# Fitting a nanobody to a helical face of an integrase

Greasy and charged side chains lie close together on this mostly helical site, part of an integrase from the Stutzerimonas stutzeri group. A binder must cover valine and aromatic rings without burying nearby glutamate, arginine and lysine away from polar partners. All structures and effects on binding described here come from computation, not experiment.

Target sequence: MISHILARIRWNGLSPLHQRRHSTRIKVMLNAMAERFPHLKHPEQVKLKHLCWLHDMWLIKQGFADATRSDYKRSMALLVAALGGSLHWQSALNMTKDSRKGGRPETCKAIKTKRRS

Starting nanobody: QVQLQESGGGLVQPGGSLRLSCAASGRTLSGNTASWFRQAPGKEREFVAVAFWRLGITFYADSVQGRFTVSRDDAKNTVYLQMNSLKPEDTAVYYCAIFVYEDDGYDDRYWGQGTQVTVSS

The two are predicted to dock like this:
Amino acid sequence: MISHILARIRWNGLSPLHQRRHSTRIKVMLNAMAERFPHLKHPEQVKLKHLCWLHDMWLIKQGFADATRSDYKRSMALLVAALGGSLHWQSALNMTKDSRKGGRPETCKAIKTKRRS
Amino acid sequence: QVQLQESGGGLVQPGGSLRLSCAASGRTLSGNTASWFRQAPGKEREFVAVAFWRLGITFYADSVQGRFTVSRDDAKNTVYLQMNSLKPEDTAVYYCAIFVYEDDGYDDRYWGQGTQVTVSS
């Protein structure tokens, strides 16, 4: 699965250093997804809910500095495009030019974090 | 409830080595992601390494690649960070973290208290 997704990435003039850095971040995210959702065997099985988990759950909880989190979001945009991502996916993952409005888009609301303890 | 206890920090000369330990309780490290972070005075917390236990793969920050190694001891439920060729720039509080995957969808991250590493001549 991961090697097939990486082969689909469009690097579009990025330097070899930037390609390696993006590849590393994408591999980290895909390994996290594969550990969380062990049934994922093929790129076509990756759905919006898995990407929402990466964006709104996993990434938020990593404790990265703001610059690192932004780098991951840029890498995630390349990942989404490699999966054939639609404008719907880009909007749900806040990858358009919109402002943040207090959280994730409506389609990502299907992924919940229980806060009771 | 997950608890993490780091140890092994201290003062070391440039070029020296240290091994940090992170003992977990309340949850097994197996099947869950372990990470190391660090924070130097006046700086934001920085990613150091992430180890995917089930997948058997580890990723490192560029600044530590080739010098730091993550390993584990499943019997002791402990993850290690072997730090070699230490530089003054490695001076920081080092934090162990685990990301726990829950079947009910309430995944969360747990942090240790940190252990100080100081690299000074």
């Amino acid at each position: 699965m991961i090697s097939h997704i990486l082969a689909r990435i469009r690097w579009n003039g990025l330097s070899p250093l930037h390609q390696r850095r993006h590849s590393t971040r994408i591999k980290v995210m895909l390994n996290a997804m594969a550990e969380r959702f062990p049934h994922l065997k093929h790129p076509e099985q990756v759905k919006l809910k898995h990407l929402c988990w990466l964006h709104d759950m996993w990434l938020i909880k990593q404790g990265f500095a703001d610059a690192t989190r932004s780098d991951y979001k840029r890498s995630m945009a390349l990942l989404v495009a490699a999966l054939g991502g639609s404008l719907h996916w880009q909007s749900a993952l806040n990858m358009t030019k919109d402002s943040r409005k207090g959280g994730r888009p409506e389609t990502c609301k299907a992924i919940k974090t229980k806060r009771r303890s | 409830q997950v608890q993490l206890q780091e140890s092994g920090g201290g003062l070391v000369q440039p070029g020296g080595s240290l091994r940090l330990s992170c003992a977990a309780s309340g949850r097994t490290l197996s099947g869950n992601t372990a990470s190391w972070f660090r924070q130097a005075p006046g700086k934001e917390r920085e990613f150091v390494a992430v180890a995917f236990w089930r997948l058997g793969i580890t990723f490192y920050a560029d600044s530590v690649q080739g010098r730091f190694t993550v390993s584990r001891d499943d019997a002791k439920n402990t993850v290690y960070l072997q730090m070699n060729s230490l530089k003054p720039e490695d001076t920081a509080v080092y934090y162990c973290a685990i990301f726990v995957y829950e079947d009910d969808g309430y995944d969360d991250r747990y942090w240790g208290q940190g252990t100080q590493v100081t690299v000074s001549s």

Numbering is sequential along each chain and follows no antibody scheme. Residues belong to the nanobody unless marked as the target's. Each trial is compared with the working design, the best so far.

## Trial 1: F52I and Y106L

Phe52, in CDR2, rests against target Val28, Asn31, Ala32 and Glu35, while Tyr106, in CDR3, grazes target Thr113 and Lys114. With both replaced, predicted affinity falls sharply. No reliable binding pose emerges. Branched isoleucine may fit poorly where a flat ring lay.

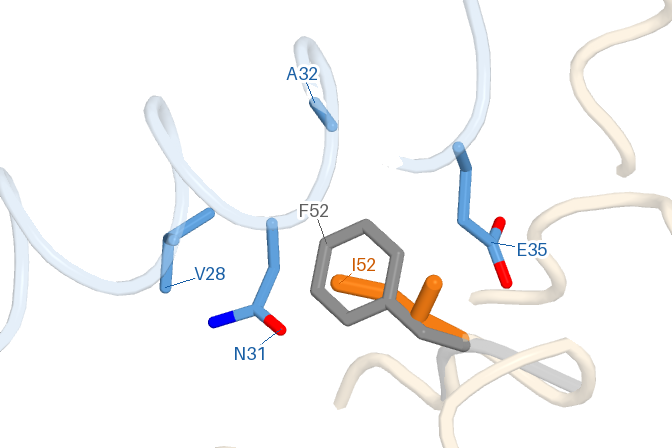
F52I overlaid on the earlier pose near target Val28, Asn31, Ala32 and Glu35, with the old side chain gray, the new one orange and target residues blue. Each close-up shows one of several predicted models, with close polar atoms joined by dashes; only those that persist from model to model count as bonds in the text.

## Trial 2: F99V and Y101T

Both rings belong to CDR3: Phe99 packs against target Trp53, Trp58 and Lys61, and Tyr101 against target Glu35, Arg36 and Trp53. Shrinking them is predicted to impair binding severely. The complex has no dependable model, plausibly because much of the cover over the target's tryptophans is gone.

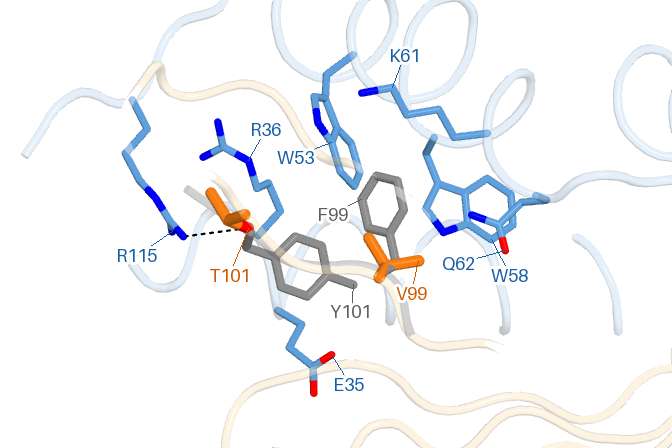
F99V and Y101T with target Glu35, Arg36, Trp53 and Trp58.

## Trial 3: V50K and F99Y

Val50, in CDR2, touches target Val28, and Phe99 meets the target's tryptophans. The pair is predicted to be very damaging. Docking becomes uncertain; a charge and a hydroxyl may both be costly in these largely nonpolar surroundings.

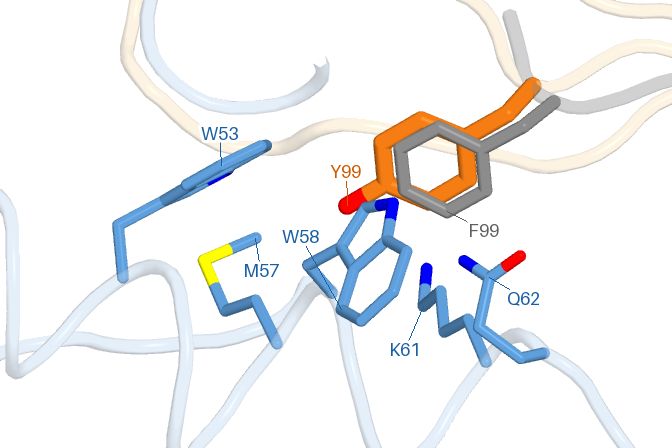
F99Y with target Trp53, Met57, Trp58 and Lys61.

## Trial 4: T33S and E102R

Thr33, in CDR1, hydrogen-bonds to target Glu35, and the backbone of Glu102, in CDR3, bonds to target Arg36. Predicted affinity rises, and both edits enter the working design.

Ser33 now bonds to target Glu35 through its backbone, Arg102 keeps the backbone bond, and Asp107 gains packing against target Met57. Position 102 may accept a charge reversal because its contact needs no side chain. Neither edit can be credited separately.

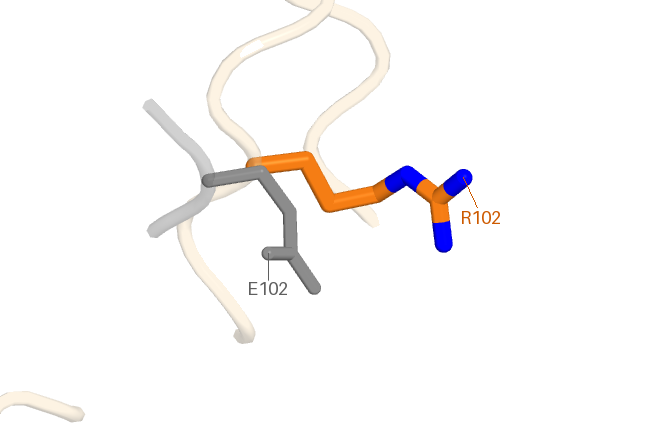
E102R, with no target residue near enough to be drawn.

## Trial 5: D103W and Y106K

In CDR3, Asp103 has no lasting target contact, while Tyr106 now lies against target Arg116. Binding is predicted to weaken greatly. No pose can be trusted. Lysine could be repelled by that arginine, or the bulky tryptophan could reshape the loop.

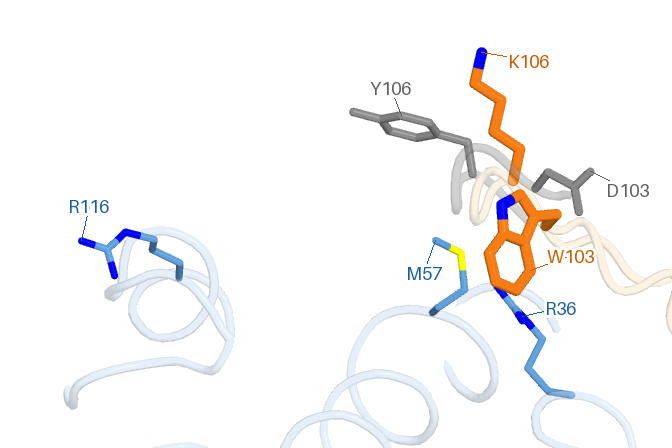
D103W and Y106K with target Arg36, Met57 and Arg116.

## Trial 6: F52N and W53Y

Phe52 covers the target helix from Val28 to Glu35, and the backbone of its neighbor Trp53 bonds to target Glu35. Predicted affinity drops steeply. The nanobody finds no clear placement. Tyrosine could in principle keep a backbone bond, so suspicion falls on the small, polar asparagine.

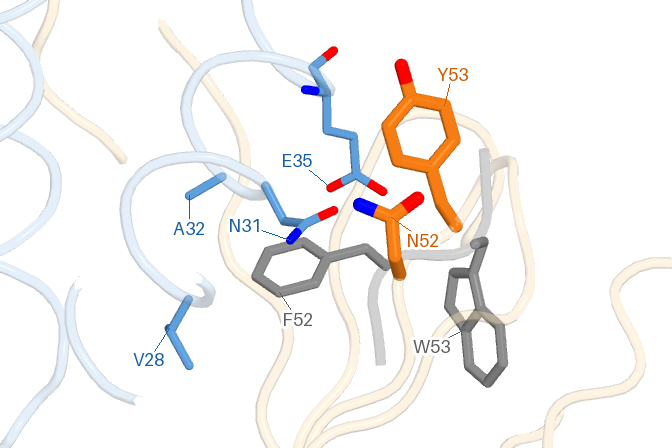
F52N and W53Y overlaid on the earlier pose, with target Val28, Asn31, Ala32 and Glu35.

## Trial 7: F52S and W53K

The same packing ring and backbone-bonded neighbor become serine and lysine. These edits are predicted to impair binding heavily. The pose is unresolved. Lysine might seem a match for target Glu35, but serine probably leaves target Val28 and Ala32 uncovered.

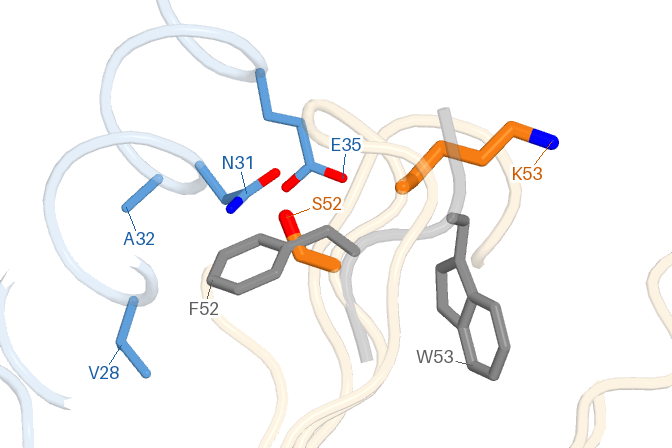
F52S and W53K overlaid on the earlier pose, with target Val28, Asn31, Ala32 and Glu35.

## Trial 8: F59L and F99V

Phe59, in CDR2, lies on target Lys27, Val28 and Asn31, while Phe99 contacts target Trp53, Trp58 and Lys61. A large loss of affinity is predicted. No convincing complex forms. Both replacements are hydrophobic, which suggests that size and shape matter too.

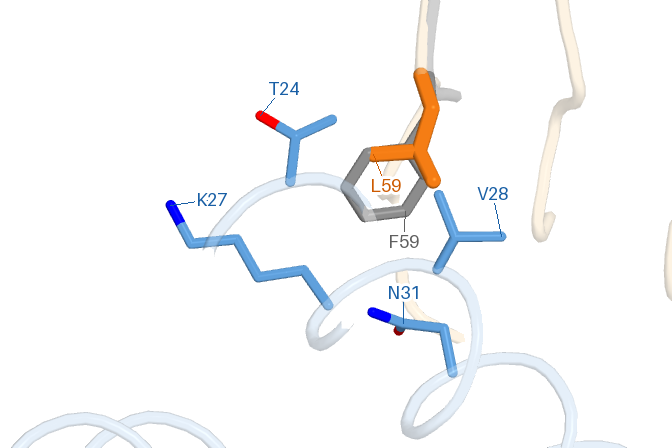
F59L overlaid on the earlier pose, with target Thr24, Lys27, Val28 and Asn31.

## Trial 9: F52H and R54L

Phe52 sits on the target's Val28 helix, whereas Arg54, also in CDR2, only brushes target Glu35 and Pro38 in the working design. The combination is predicted to be highly damaging. Its placement is unreliable. Histidine may be too small and polar a ring, and leucine removes a positive charge near the target's glutamate.

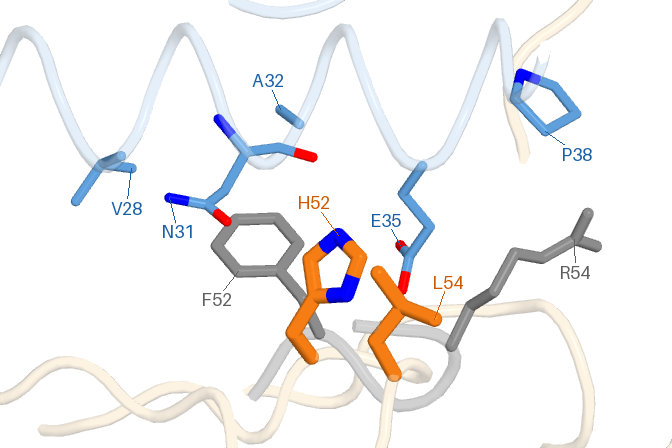
F52H and R54L overlaid on the earlier pose, with target Val28, Asn31, Glu35 and Pro38.

## Trial 10: F52Y and R54Y

Tyrosine replaces both the closely packed Phe52 and the lightly touching Arg54. Predicted affinity falls a long way. No pose is well supported. There may be no room for a hydroxyl near target Val28 and Ala32, though the second edit could also be responsible.

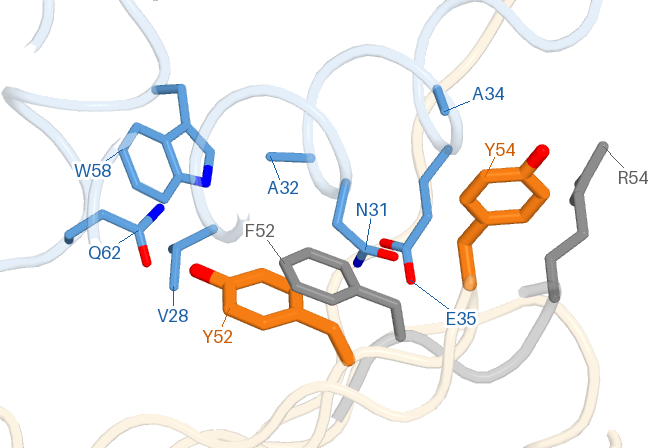
F52Y and R54Y with target Val28, Asn31, Ala32 and Glu35.

## Trial 11: R54Y and L55Y

Arg54 skims target Glu35 and Pro38, and Leu55 packs on target Asn31, Ala34 and Glu35. Two tyrosines here are predicted to impair binding greatly. The model settles on no clear arrangement. Even with Phe52 intact, adjacent rings may crowd this part of CDR2.

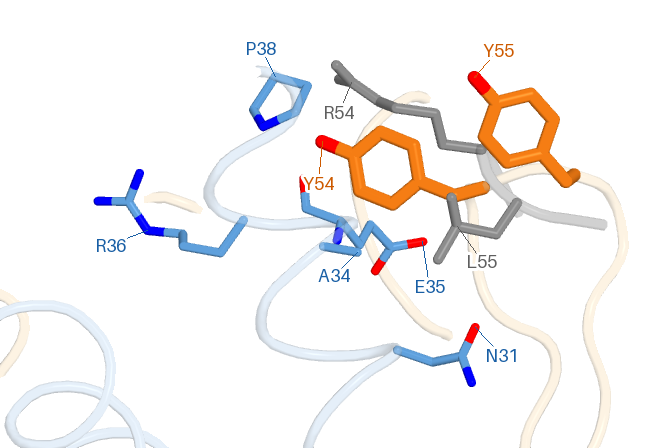
R54Y and L55Y overlaid on the earlier pose, with target Asn31, Ala34, Glu35 and Pro38.

## Trial 12: F52N and F59R

Phe52 and Phe59 share contacts with target Val28 and Asn31. Making both polar lowers predicted affinity drastically. The binding mode is uncertain. The valine probably loses its nonpolar cover, and arginine would bring a like charge toward target Lys27.

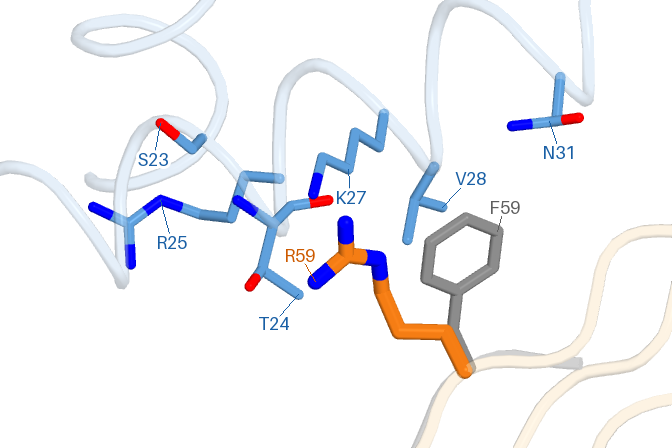
F59R overlaid on the earlier pose, with target Thr24, Lys27, Val28 and Asn31.

## Trial 13: F99Y and Y101K

Phe99 and Tyr101 both touch target Trp53, and Tyr101 hydrogen-bonds to target Glu35 in the working design. The edits are predicted to do severe damage. No credible pose remains. Lysine could pair with the glutamate, but it lacks a flat packing face and would approach target Arg36.

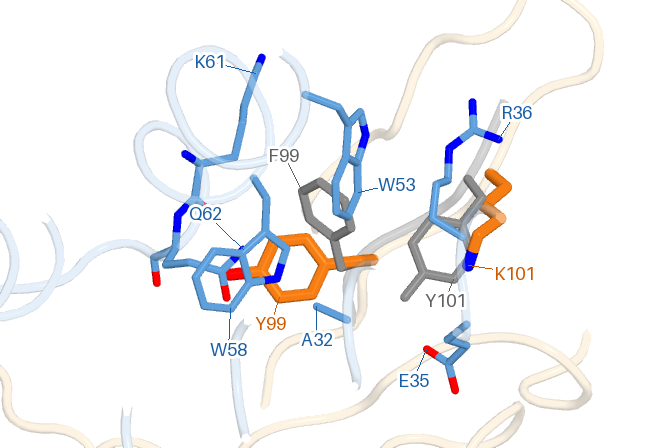
F99Y and Y101K overlaid on the earlier pose, with target Glu35, Arg36, Trp53 and Trp58.

## Trial 14: F52Y and I57L

Phe52 packs around target Ala32, while Ile57, in CDR2, makes only glancing contact with target Asn31. Predicted affinity plunges. The complex cannot be modelled with confidence. Because I57L is a mild, peripheral edit, the hydroxyl at 52 is the likelier cause.

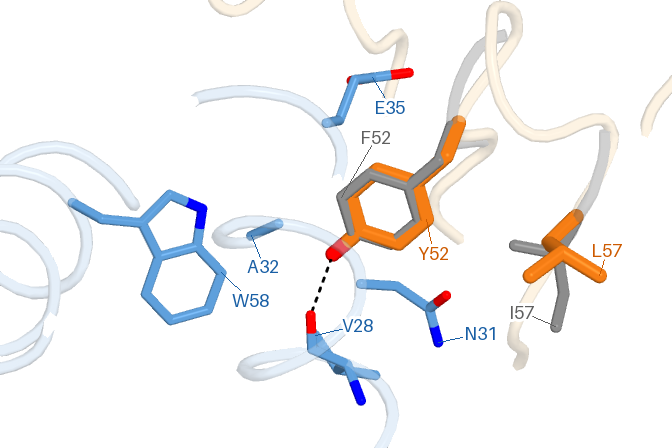
F52Y and I57L with target Val28, Asn31, Ala32 and Glu35.

## Trial 15: F59S and Y101D

Phe59 covers target Lys27, Val28 and Asn31, and Tyr101 spans target Glu35, Arg36 and Trp53. The exchange is predicted to be strongly damaging. It yields no dependable pose. Two broad packing surfaces disappear, and aspartate may repel the target's glutamate.

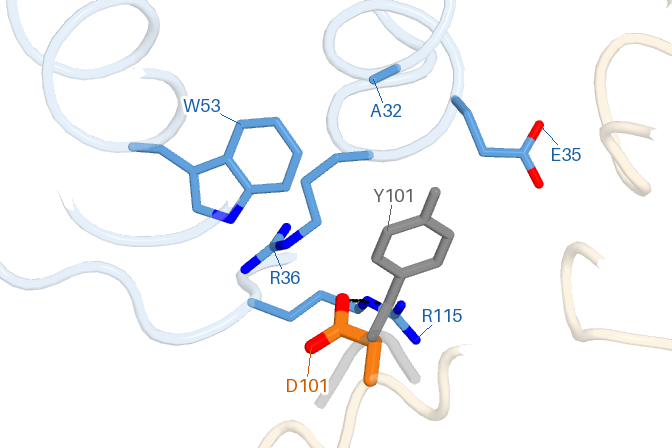
Y101D with target Ala32, Glu35, Arg36 and Trp53.

## Trial 16: R54K and Y101F

Arg54 lightly touches target Glu35 and Pro38, while Tyr101 both packs and hydrogen-bonds at target Glu35. These conservative edits are predicted to impair binding markedly.

Lys54 grazes target Asn31 and Glu35. Phe101 keeps the ring's packing partners but loses the hydrogen bond, and the pose shifts. Ser33 loses its bond to target Glu35, framework Glu44 leaves target Ala65, and framework Phe37 moves from target Phe64 to Gly63. Val50 reaches target Phe64 and Phe52 reaches target Trp58, evidently without compensating. The tyrosine hydroxyl may help fix the orientation, although R54K is not excluded.

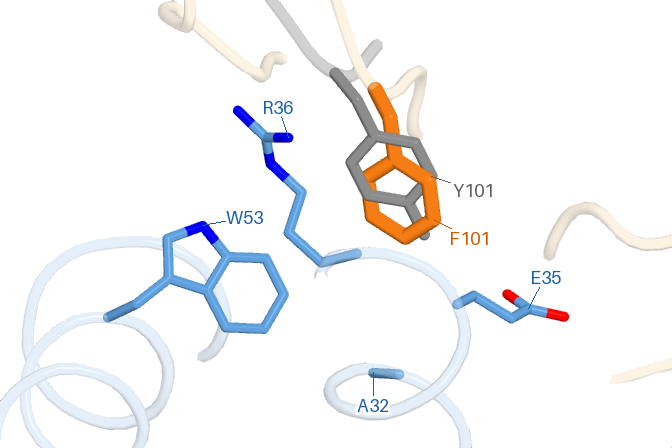
Y101F with target Ala32, Glu35, Arg36 and Trp53.

## Trial 17: I57A and R109Q

Ile57 just reaches target Asn31. Arg109, in CDR3, hydrogen-bonds to the backbone of target Lys61, and both bonds to and packs on target Gln62. The pair is predicted to improve binding and joins the working design.

Ala57 still grazes target Asn31, while Gln109 packs on target Gln62 and bonds to its backbone. Arg54 gains packing on target Pro38, but Leu55 loses it on target Asn31 and Glu35. Removing a positive charge beside target Lys61 may help, though the contacts do not clearly explain the gain.

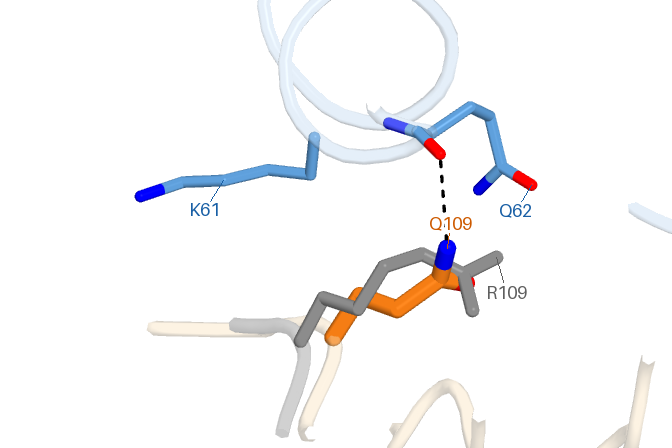
R109Q with target Lys61 and Gln62.

## Trial 18: F52L and F99M

Phe52 lies over target Val28 and Ala32, and Phe99 against target Trp53 and Trp58. With leucine and methionine in their places, predicted affinity falls substantially. No firm pose is found. Flexible nonpolar chains apparently cannot stand in for both rigid rings.

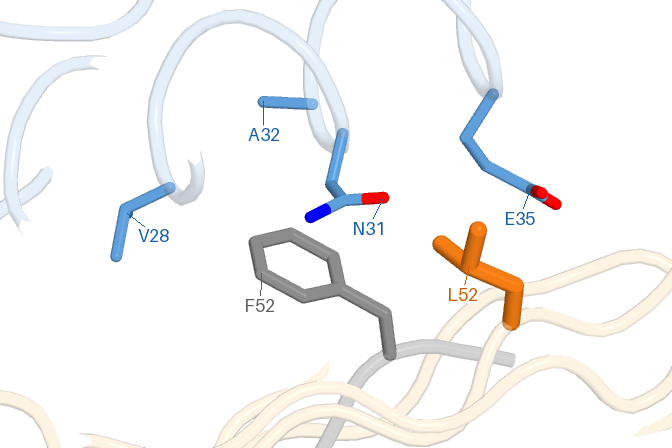
F52L with target Val28, Asn31, Ala32 and Glu35.

## Trial 19: F99S and D107T

Phe99 packs on target Trp53, Trp58 and Lys61. Asp107 forms a salt bridge with target Arg36, hydrogen-bonds to target Trp53 and touches target Met57. Replacing both is predicted to impair binding profoundly.

Ser99 merely brushes target Gln62. Thr107 keeps the bond to target Trp53 and packs on target Lys61, but the salt bridge is gone. Asp108 loses its own bridge to target Lys61, and Gln109 its bond to target Gln62. A new backbone bond from Gly105 to target Trp53 and packing of Tyr106 on target Met57 seem too little to replace a ring and two ion pairs.

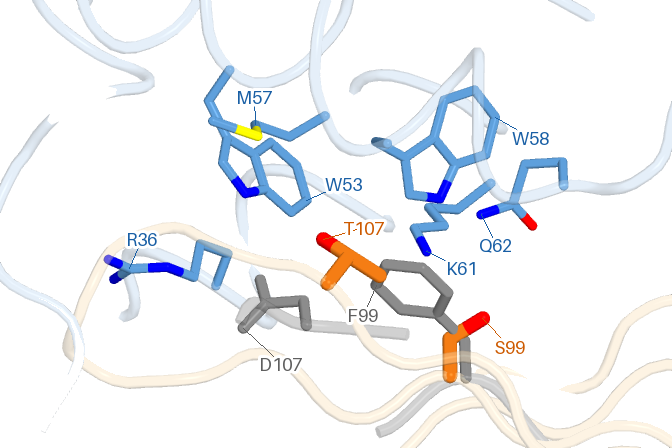
F99S and D107T with target Arg36, Trp53, Trp58 and Lys61.

## What the predictions favor

The best design comes from trial 17 and carries T33S, I57A, E102R and R109Q. Its modelled interface is confident, and its predicted affinity is far above that of the start.

Final nanobody: QVQLQESGGGLVQPGGSLRLSCAASGRTLSGNSASWFRQAPGKEREFVAVAFWRLGATFYADSVQGRFTVSRDDAKNTVYLQMNSLKPEDTAVYYCAIFVYRDDGYDDQYWGQGTQVTVSS

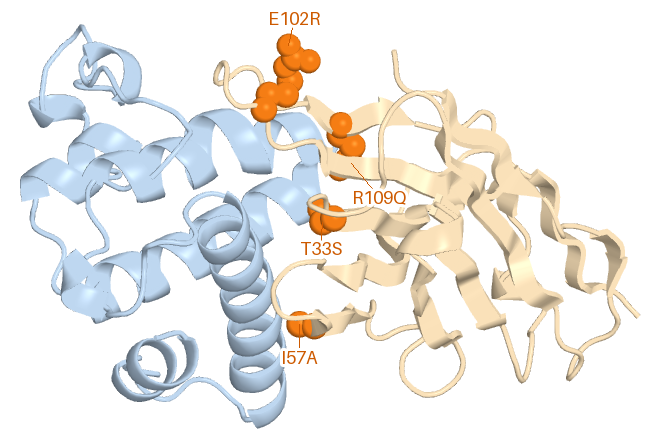
The final complex, with the target pale blue, the nanobody pale orange and side chains that differ from the start as orange spheres.

Because every trial pairs two edits, preferences at single positions remain inferences. The predictions favor phenylalanine at 52 and 59 over the target's Val28 helix, and at 99 against target Trp53 and Trp58. At 101 they favor tyrosine, which combines packing with a hydrogen bond to target Glu35.

Around these rings, the modelled interface uses acidic side chains to meet the target's positive charges: Asp107 with target Arg36, Asp108 with target Lys61, and framework Asp62 with target Arg20 and Arg21. The backbones of Trp53 and Arg54 bond to target Glu35. Framework Phe37 and Phe47 cover target Phe64, although edits to the framework are untested.

The room for predicted improvement lies at light or polar contacts, with small residues at 33 and 57, arginine at 102 and neutral glutamine at 109. The predictions argue against shrinking the four rings, making them aliphatic or charged, adding a hydroxyl at 52 or 99, crowding 54 and 55 with aromatics, or giving up the CDR3 salt bridges.